# Design review: a helical minibinder against a DUF7674 protein

The target was a DUF7674 domain-containing protein from a Gammaproteobacteria bacterium. Its binding site was mostly helical, with adjoining loops, and presented a mixture of charged side chains, aromatic rings and accessible backbone.

Target sequence: MITKEEMLNPVLVVSPDFSPVWNKLLNEHLSDGTLPVYVGLTELAKHISELHQNKRSDEIKEVFAIVEQWIAEGDSFVHEAATSGLLEDLQNINIVGAGISLQLKPYLLPETERWWENNLNAWLKWE

Starting binder, 91 residues: MSRAEKVRELGDEIVEAFKRGKSYFEILALFMKIVRKNPGNFKAISKYTTKQIKKEMPDNKIAAFLFKFMVRKGRKYLRDIGFDVDDDDDD

Predicted structure:
């Protein structure tokens, strides 16, 4: 199973421009004794939005392949962080009217798409 | 500065970001930074800000909804980095 400590490493390989962002967060949290994954995933959501705006679709595909592994093969922390952390952040930018979230749907692999739709159905029931 | 005045000042900064139409990421980053620097005031800041959004932006249910998500993420974040933040019975 993919662990909290391992989950972001592949992202740094496929999308190296995220490394300075992640390293800054690590440096800011040196005294905290654990990895700042939830704020890291919020920054990853921002990074994915920027990749989309810059039309870097191959990198987006690679990142969502990793997200699929988090959802399918992650431990309970990784699974929750992927579905309730990252996917919700990506969806919430659509609520503010950015529209980017709908354009990300073609990148979603099967388990990611299933949880993306589960989140949206919960949101629609709130209305 | 009293604790109450500090809580009000920090919460008002978040409300102003919503009123100025800052992006989701900008507001969430602001909130995360505020609560990391003020973990003992997390609950007070969150409750004050929720109240002020409903008061100053009563027709903007989306802002109130999004801030609920931000509070839950802020709690997970603070616990993730080692702060003892009690469960909230947010109403």
């Amino acid at each position: 199973m993919i662990t909290k400590e391992e989950m972001l490493n592949p992202v740094l390989v496929v999308s190296p421009d995220f490394s300075p962002v992640w390293n800054k967060l690590l440096n800011e949290h040196l005294s905290d004794g654990t990895l700042p994954v939830y704020v890291g995933l919020t920054e990853l959501a921002k990074h994915i939005s920027e990749l989309h705006q810059n039309k870097r679709s191959d990198e987006i595909k690679e990142v969502f392949a990793i997200v699929e592994q988090w959802i399918a093969e992650g431990d309970s922390f990784v699974h929750e962080a992927a579905t309730s952390g990252l996917l919700e952040d990506l969806q919430n930018i659509n609520i503010v009217g950015a529209g980017i979230s709908l354009q990300l749907k073609p990148y979603l692999l099967p388990e990611t798409e299933r949880w993306w739709e589960n989140n949206l159905n919960a949101w629609l029931k709130w209305e | 500065m009293s604790r109450a005045e500090k809580v009000r000042e920090l919460g008002d900064e978040i409300v102003e970001a919503f009123k100025r139409g800052k992006s989701y990421f900008e507001i969430l980053a602001l909130f995360m930074k505020i609560v990391r620097k003020n973990p003992g005031n997390f609950k007070a800041i969150s409750k004050y800000t929720t109240k002020q959004i409903k008061k100053e932006m009563p027709d903007n249910k989306i802002a109130a909804f999004l801030f609920k998500f931000m509070v839950r993420k802020g709690r997970k974040y603070l616990r993730d980095i080692g702060f003892d933040v009690d469960d909230d019975d947010d109403d």

Every verdict on binding here came from a prediction, and the structures too were computed rather than measured.

The starting binder met the target with its second and fourth helices. The second ran from target His29 and Asp32 past Thr42 to Asn92 and Ile93. The fourth ran from target Trp123 and Trp126, across Glu88 and Asp89, to Lys4 and Tyr38. In each round, a script made one or more replacements in the best design so far, called the incumbent.

## The surface from target His29 to Asp89

Round 1 checked R36T in silico, and it looked like a downgrade. Binder Arg36, on the second helix, had formed a salt bridge with target Asp32, lain against His29, and hydrogen-bonded to His29 and the Glu28 backbone. The variant could not be placed reliably on the target. Threonine is short and uncharged, so it probably could not reach these partners or complement the acid.

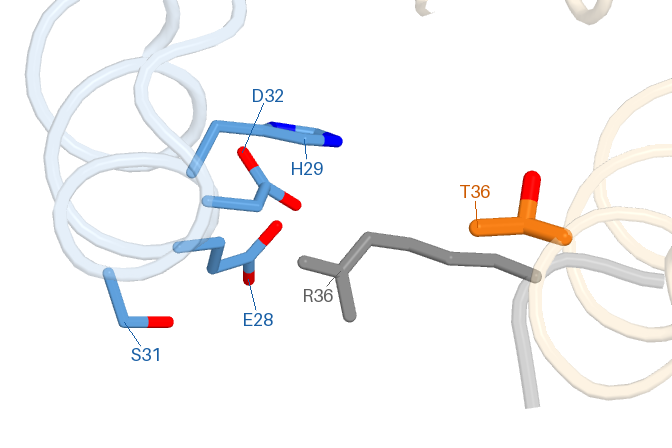
R36T beside target Glu28, His29 and Asp32, with the old side chain in gray, the new one in orange and target residues in blue. Only one of the repeated predictions is pictured each time, with dashes for its possible hydrogen bonds; the discussion ignores those that don't recur across predictions.

Round 2 set D80F against the incumbent, and the variant was predicted to bind more weakly. Binder Asp80, on the fourth helix, had paired with target Lys4, hydrogen-bonded to the backbone of Val37 and Tyr38, and rested against Tyr38 and Phe77. No dependable complex emerged with phenylalanine. A ring might seem suited to those aromatic neighbours, but it offers neither the charge nor the hydrogen-bond acceptors of a carboxylate, which likely mattered more.

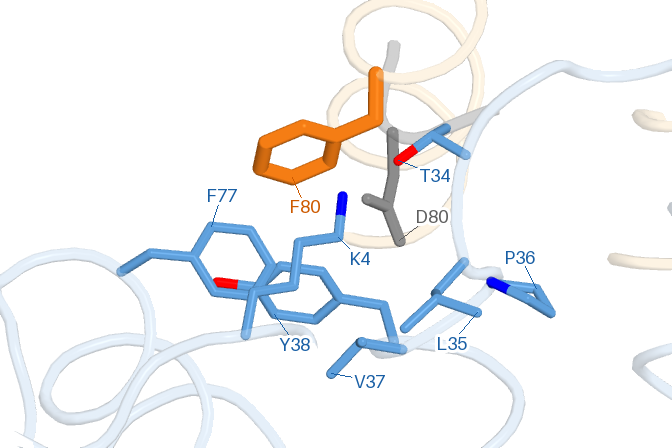
D80F, laid onto the earlier design's pose, near target Lys4, Val37, Tyr38 and Phe77.

In round 3, the K73E variant was predicted to lose a great deal of affinity. Binder Lys73, on the fourth helix, had made a salt bridge with target Asp89 and hydrogen bonds to the backbone of Ser84 and Gly85. The variant's position was uncertain, but the chemistry suggested a cause: glutamate cannot donate to backbone carbonyls, and it would put negative charge beside target Glu88 and Asp89.

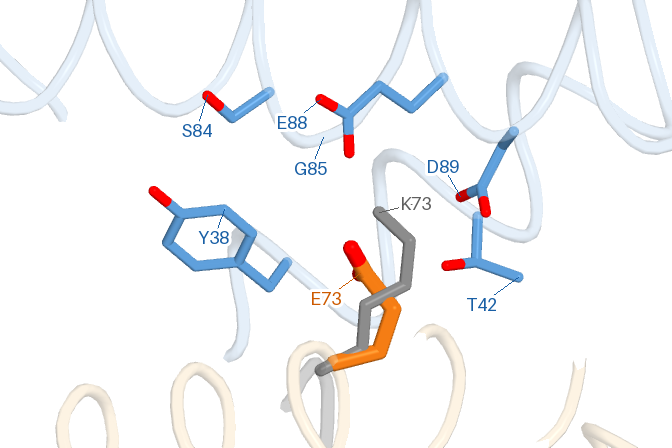
K73E with target Ser84, Gly85, Glu88 and Asp89.

Round 4 modelled Y77N, which looked like a step down. Binder Tyr77, a helical turn beyond Lys73, had hydrogen-bonded to target His29 and packed against His29 and Val39, whereas asparagine only grazed Val39. Binder Arg36 and Asp80 also lost their respective bonds to the backbone of target Glu28 and Tyr38. New contacts from binder Phe69 and Arg79 apparently did not compensate, suggesting that the ring helped seat this end of the interface.

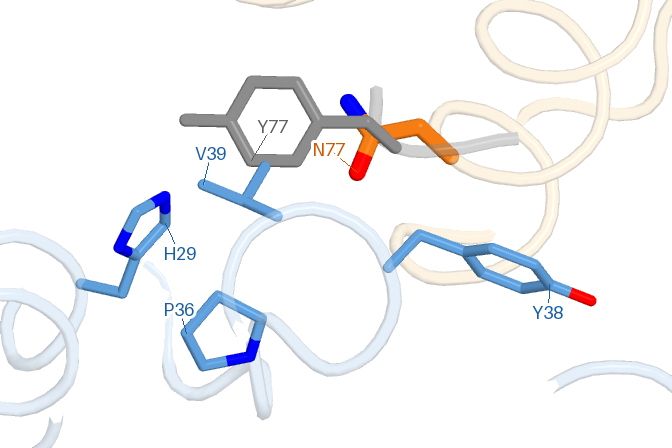
Y77N with target His29, Pro36, Tyr38 and Val39.

Round 5 compared K61Q plus F69W with the incumbent, and predicted binding was about the same. Both positions lay on the fourth helix. Binder Lys61 had only brushed target Trp126, and glutamine made no lasting contact. Tryptophan at binder position 69 kept the packing against target Glu88 and also reached Trp123, but the added contact brought the pair no evident benefit. Neither replacement was kept.

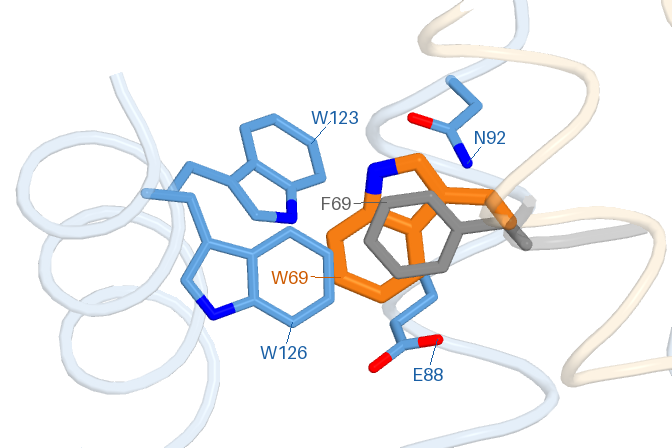
F69W among target Glu88, Asn92, Trp123 and Trp126.

## Around target Lys4, Val37 and Tyr38

In round 6, R36H with D80H was expected to cost much of the affinity. The model found no convincing arrangement for the complex. Histidine is mostly neutral, so it was unlikely to preserve either the bridge from binder Arg36 to target Asp32 or that from binder Asp80 to target Lys4. The loss could not be divided between the replacements.

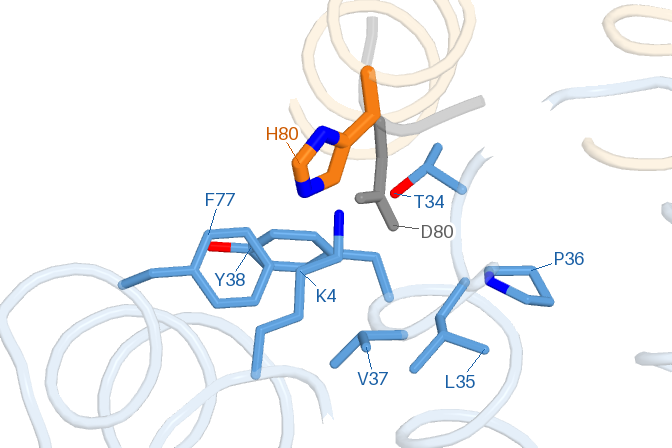
D80H, superimposed on the earlier design's pose, near target Lys4, Val37 and Tyr38.

Round 7 checked Y77F with D80M computationally, and the pair looked like a severe downgrade. Phenylalanine retained the ring of binder Tyr77 but lacked the hydroxyl for bonding to target His29. Methionine lacked the carboxylate with which binder Asp80 had engaged target Lys4 and the nearby backbone. Either loss could have contributed, and there was no trustworthy pose to inspect.

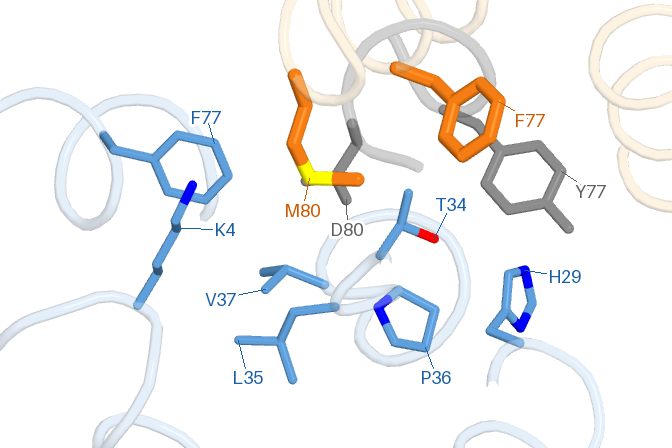
D80M and Y77F with target Lys4, His29, Pro36 and Val37.

Round 8 put R79K against the incumbent, and the two were predicted to bind about equally. Neither side chain at this fourth-helix position held a steady contact with the target, and the charge was conserved, which plausibly explained the indifference. The starting design remained the incumbent.

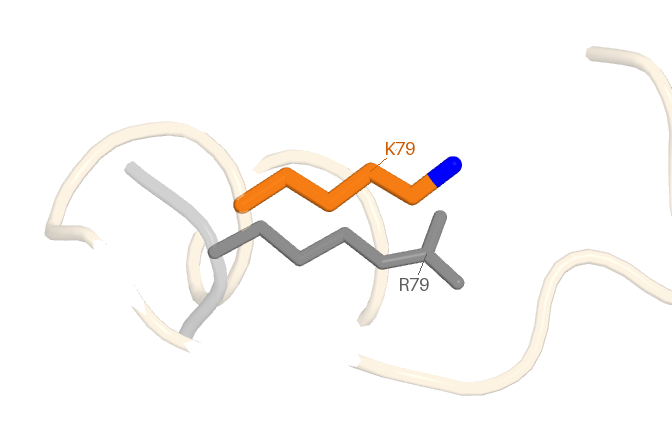
R79K, with no target residue near enough to be drawn.

In round 9, the D80E variant was predicted to gain a great deal of affinity. Binder Glu80 preserved the salt bridge to target Lys4 and the hydrogen bonds to the backbone of Val37 and Tyr38. Its packing moved from target Tyr38 and Phe77 to Lys4, Pro36 and Val37. The extra methylene probably let the same acidic group meet the same partners with better geometry. This variant became the incumbent.

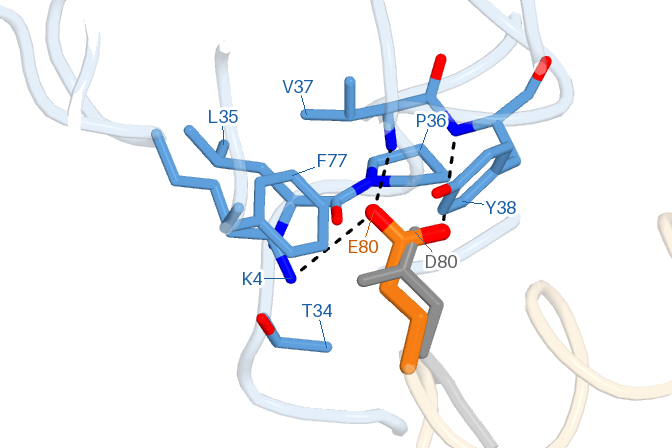
D80E with target Lys4, Pro36, Val37, Tyr38 and Phe77.

Round 10 modelled K73Y with Y77L, and the result looked far worse than the new incumbent. The binder had no well-defined placement. Tyrosine removed the charge that binder Lys73 had offered target Asp89, while leucine could not reproduce the hydrogen bond from binder Tyr77 to target His29. The result agreed with the earlier single replacements at these positions, though it isolated neither change.

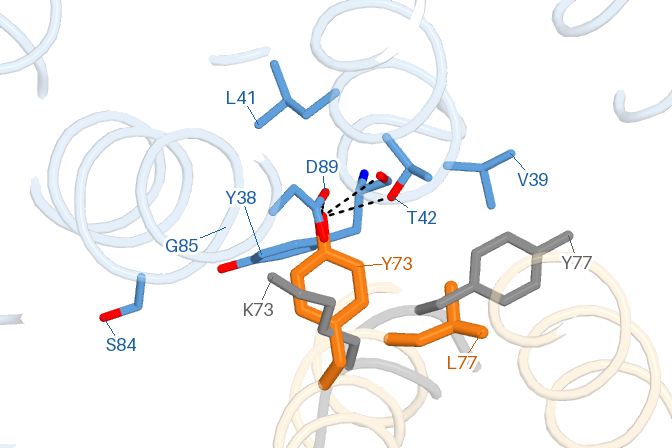
K73Y and Y77L with target Tyr38, Val39, Ser84 and Asp89.

Round 11 weighed F65I plus E80W against the incumbent, and modelled binding was far weaker. Binder Phe65, on the fourth helix, had rested against target Ile95 and Trp123, and the variant's pose was too uncertain to show what isoleucine did there. Tryptophan removed the binder acid facing target Lys4. That was a plausible cause given D80F, although F65I may have shared the blame.

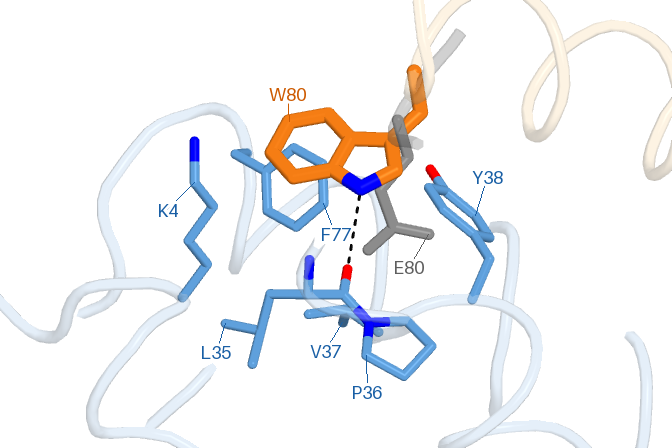
E80W near target Lys4, Pro36, Val37 and Tyr38.

## The edge at target Trp123 and Trp126

In round 12, the variant carrying F65K and F69S was predicted to gain affinity. Where binder Phe65 had packed against target Ile95 and Trp123, lysine lay along Trp123 and Trp126 and hydrogen-bonded to their backbone. Where binder Phe69 had simply leaned on target Glu88, serine hydrogen-bonded to Glu88 and Asn92. Binder Tyr24 also picked up contact with target Ile93.

Lysine can lay its hydrocarbon stem against rings while its amine reaches carbonyls, and a small hydroxyl suits an acid and an amide. The gain may therefore have come from satisfying polar groups that phenylalanine could not. Neither replacement was tested alone, and both were carried forward.

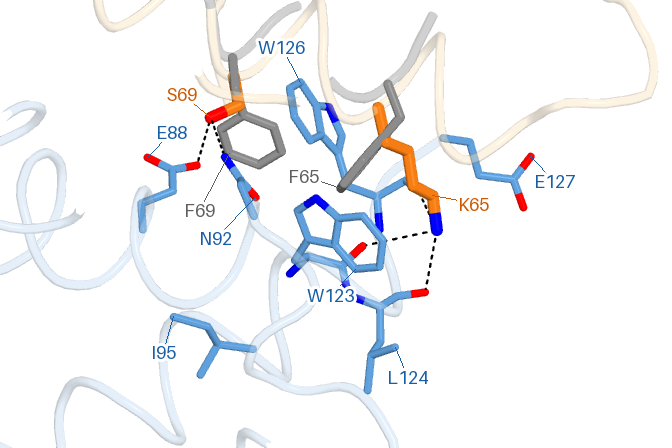
F65K and F69S with target Glu88, Asn92, Trp123 and Trp126.

Round 13 checked K68I with D91G in silico, and it looked like a wash. Isoleucine at binder position 68, on the fourth helix, packed against target Trp126 as lysine had, suggesting that either hydrocarbon surface would serve. Binder position 91, in the terminal loop, had no stable target contact before or after. Binder Ile62 gained contact with target Ile95, but the incumbent stood.

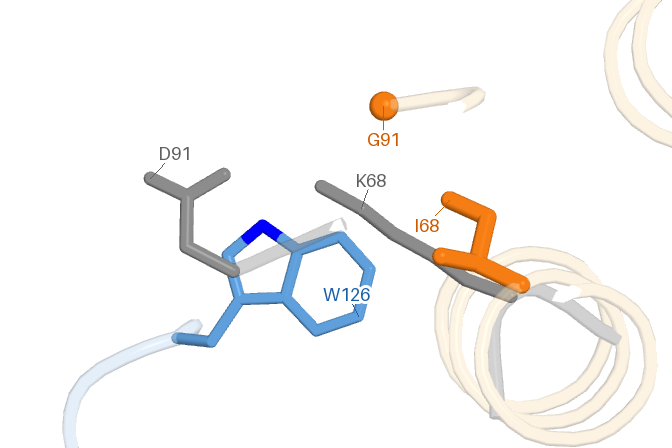
K68I and D91G, with target Trp126 drawn.

## The target helix from Tyr38 to Lys46 and its surroundings

Round 14 set M32Q against the incumbent, and the variant was computed to bind more weakly. Binder Met32, on the second helix, had scarcely reached target Val39. Glutamine packed against that valine, and binder Ile62 and Leu66 gained contact with target Ile95, so the contacts did not explain the decline. One possibility was the cost of taking a polar amide out of water beside a nonpolar side chain.

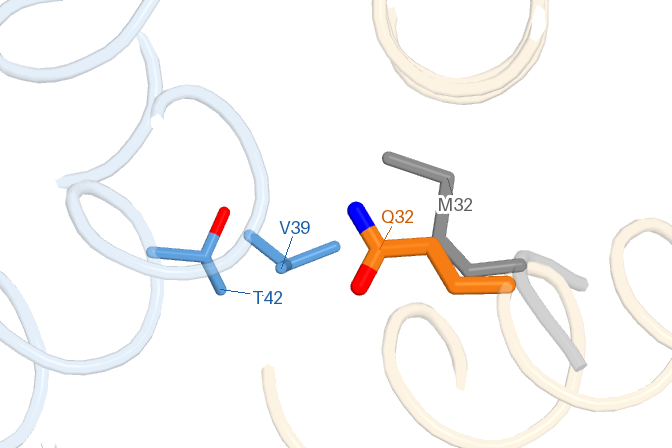
M32Q with target Val39 and Thr42.

In round 15, L66E with K76Q was predicted to lower affinity sharply. Both sat on the fourth helix. Binder Leu66 had packed against target Asn92, which glutamate hardly touched. Glutamine at binder position 76 stayed against target Tyr38 but lost the salt bridge to the target's Glu80. The binder's own Glu80 gained contacts with target Thr34 and Tyr38 and stopped packing against Lys4. Lost packing, the broken bridge and a more negative face against an acidic surface could all have contributed.

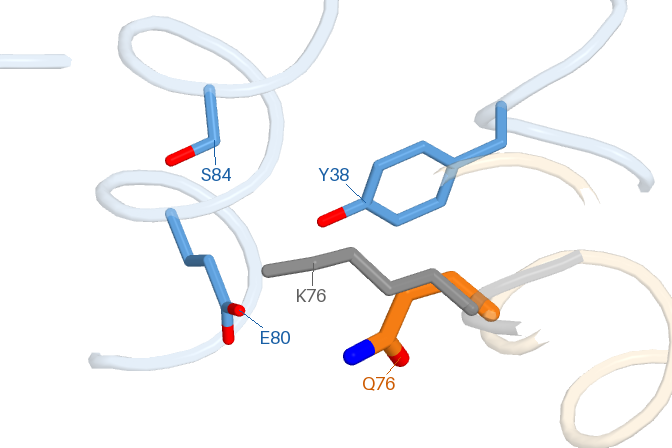
K76Q with target Tyr38, Glu80 and Ser84.

Round 16 modelled R36Y with E80R, which looked like a large downgrade. No reliable bound structure was obtained. Tyrosine gave up the charge with which binder Arg36 had paired with target Asp32. Arginine in place of binder Glu80 would face the like charge of target Lys4 and could not accept hydrogen bonds from the Val37 and Tyr38 backbone. Both were plausible liabilities, and neither was kept.

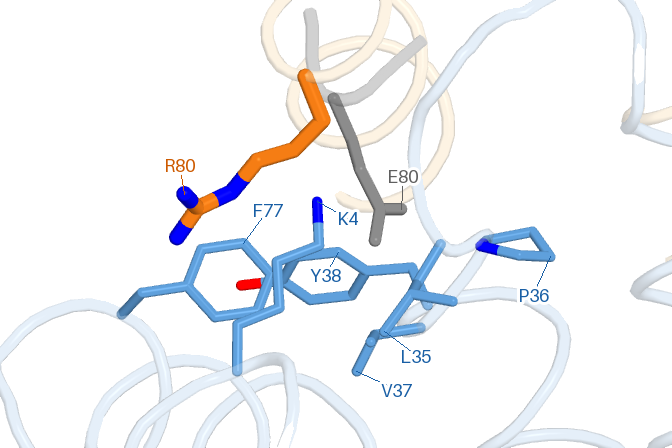
E80R, overlaid on the earlier design's pose, near target Lys4, Val37 and Tyr38.

Round 17 compared F25L with the incumbent, and the variant was predicted to bind more tightly. Binder Phe25, on the second helix, had touched target Thr42, Ala45, Lys46 and Ile93, while leucine kept only Lys46 and Ile93. Elsewhere, binder Ile62 gained contact with target Ile95, and binder Ile81 lost contact with target Thr34. These changes did not clearly account for the gain, though a smaller hydrophobic side chain may have let the helices settle more comfortably. F25L was kept.

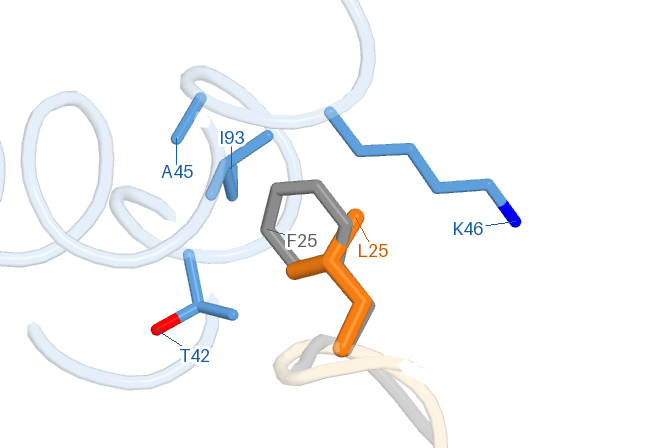
F25L with target Thr42, Ala45, Lys46 and Ile93.

## The interface as a whole

The best design overall carried F25L, F65K, F69S and D80E. It ranked far above the starting binder, and its interface was predicted with confidence.

Final sequence: MSRAEKVRELGDEIVEAFKRGKSYLEILALFMKIVRKNPGNFKAISKYTTKQIKKEMPDNKIAAKLFKSMVRKGRKYLREIGFDVDDDDDD

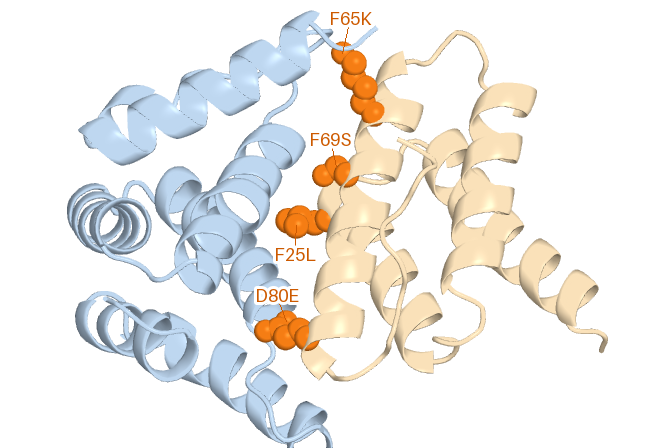
The whole final complex, with the target in pale blue, the binder in pale orange and side chains that differ from the start as orange spheres.

The predictions favored an acid at binder position 80, with glutamate well ahead of aspartate, to meet target Lys4 and the backbone of Val37 and Tyr38. They also favored binder Lys73 against target Asp89 and the Ser84 backbone, binder Arg36 against target Asp32, and binder Tyr77 against target His29 and Val39. Each of these preferences was supported by a single replacement, as were leucine over phenylalanine at binder position 25 and methionine over glutamine at 32.

Paired replacements supported binder Lys65 and Ser69 as hydrogen-bonding partners for the region around target Trp123, Trp126, Glu88 and Asn92, and argued for retaining binder Leu66 and Lys76. Binder Tyr24 hydrogen-bonded to target Asp89 and Asn92 in both the starting and final models, but its importance was never tested. The changes tried at binder positions 61, 68, 79 and 91 made little predicted difference.

The changes to avoid, on these predictions, were removing the acid at binder position 80, reversing the charge at 73, and putting short polar side chains at 36 or 77. The favored binder matched the target's charges, reached its accessible backbone with long polar side chains, and offered a moderately sized hydrophobic residue to target Lys46 and Ile93.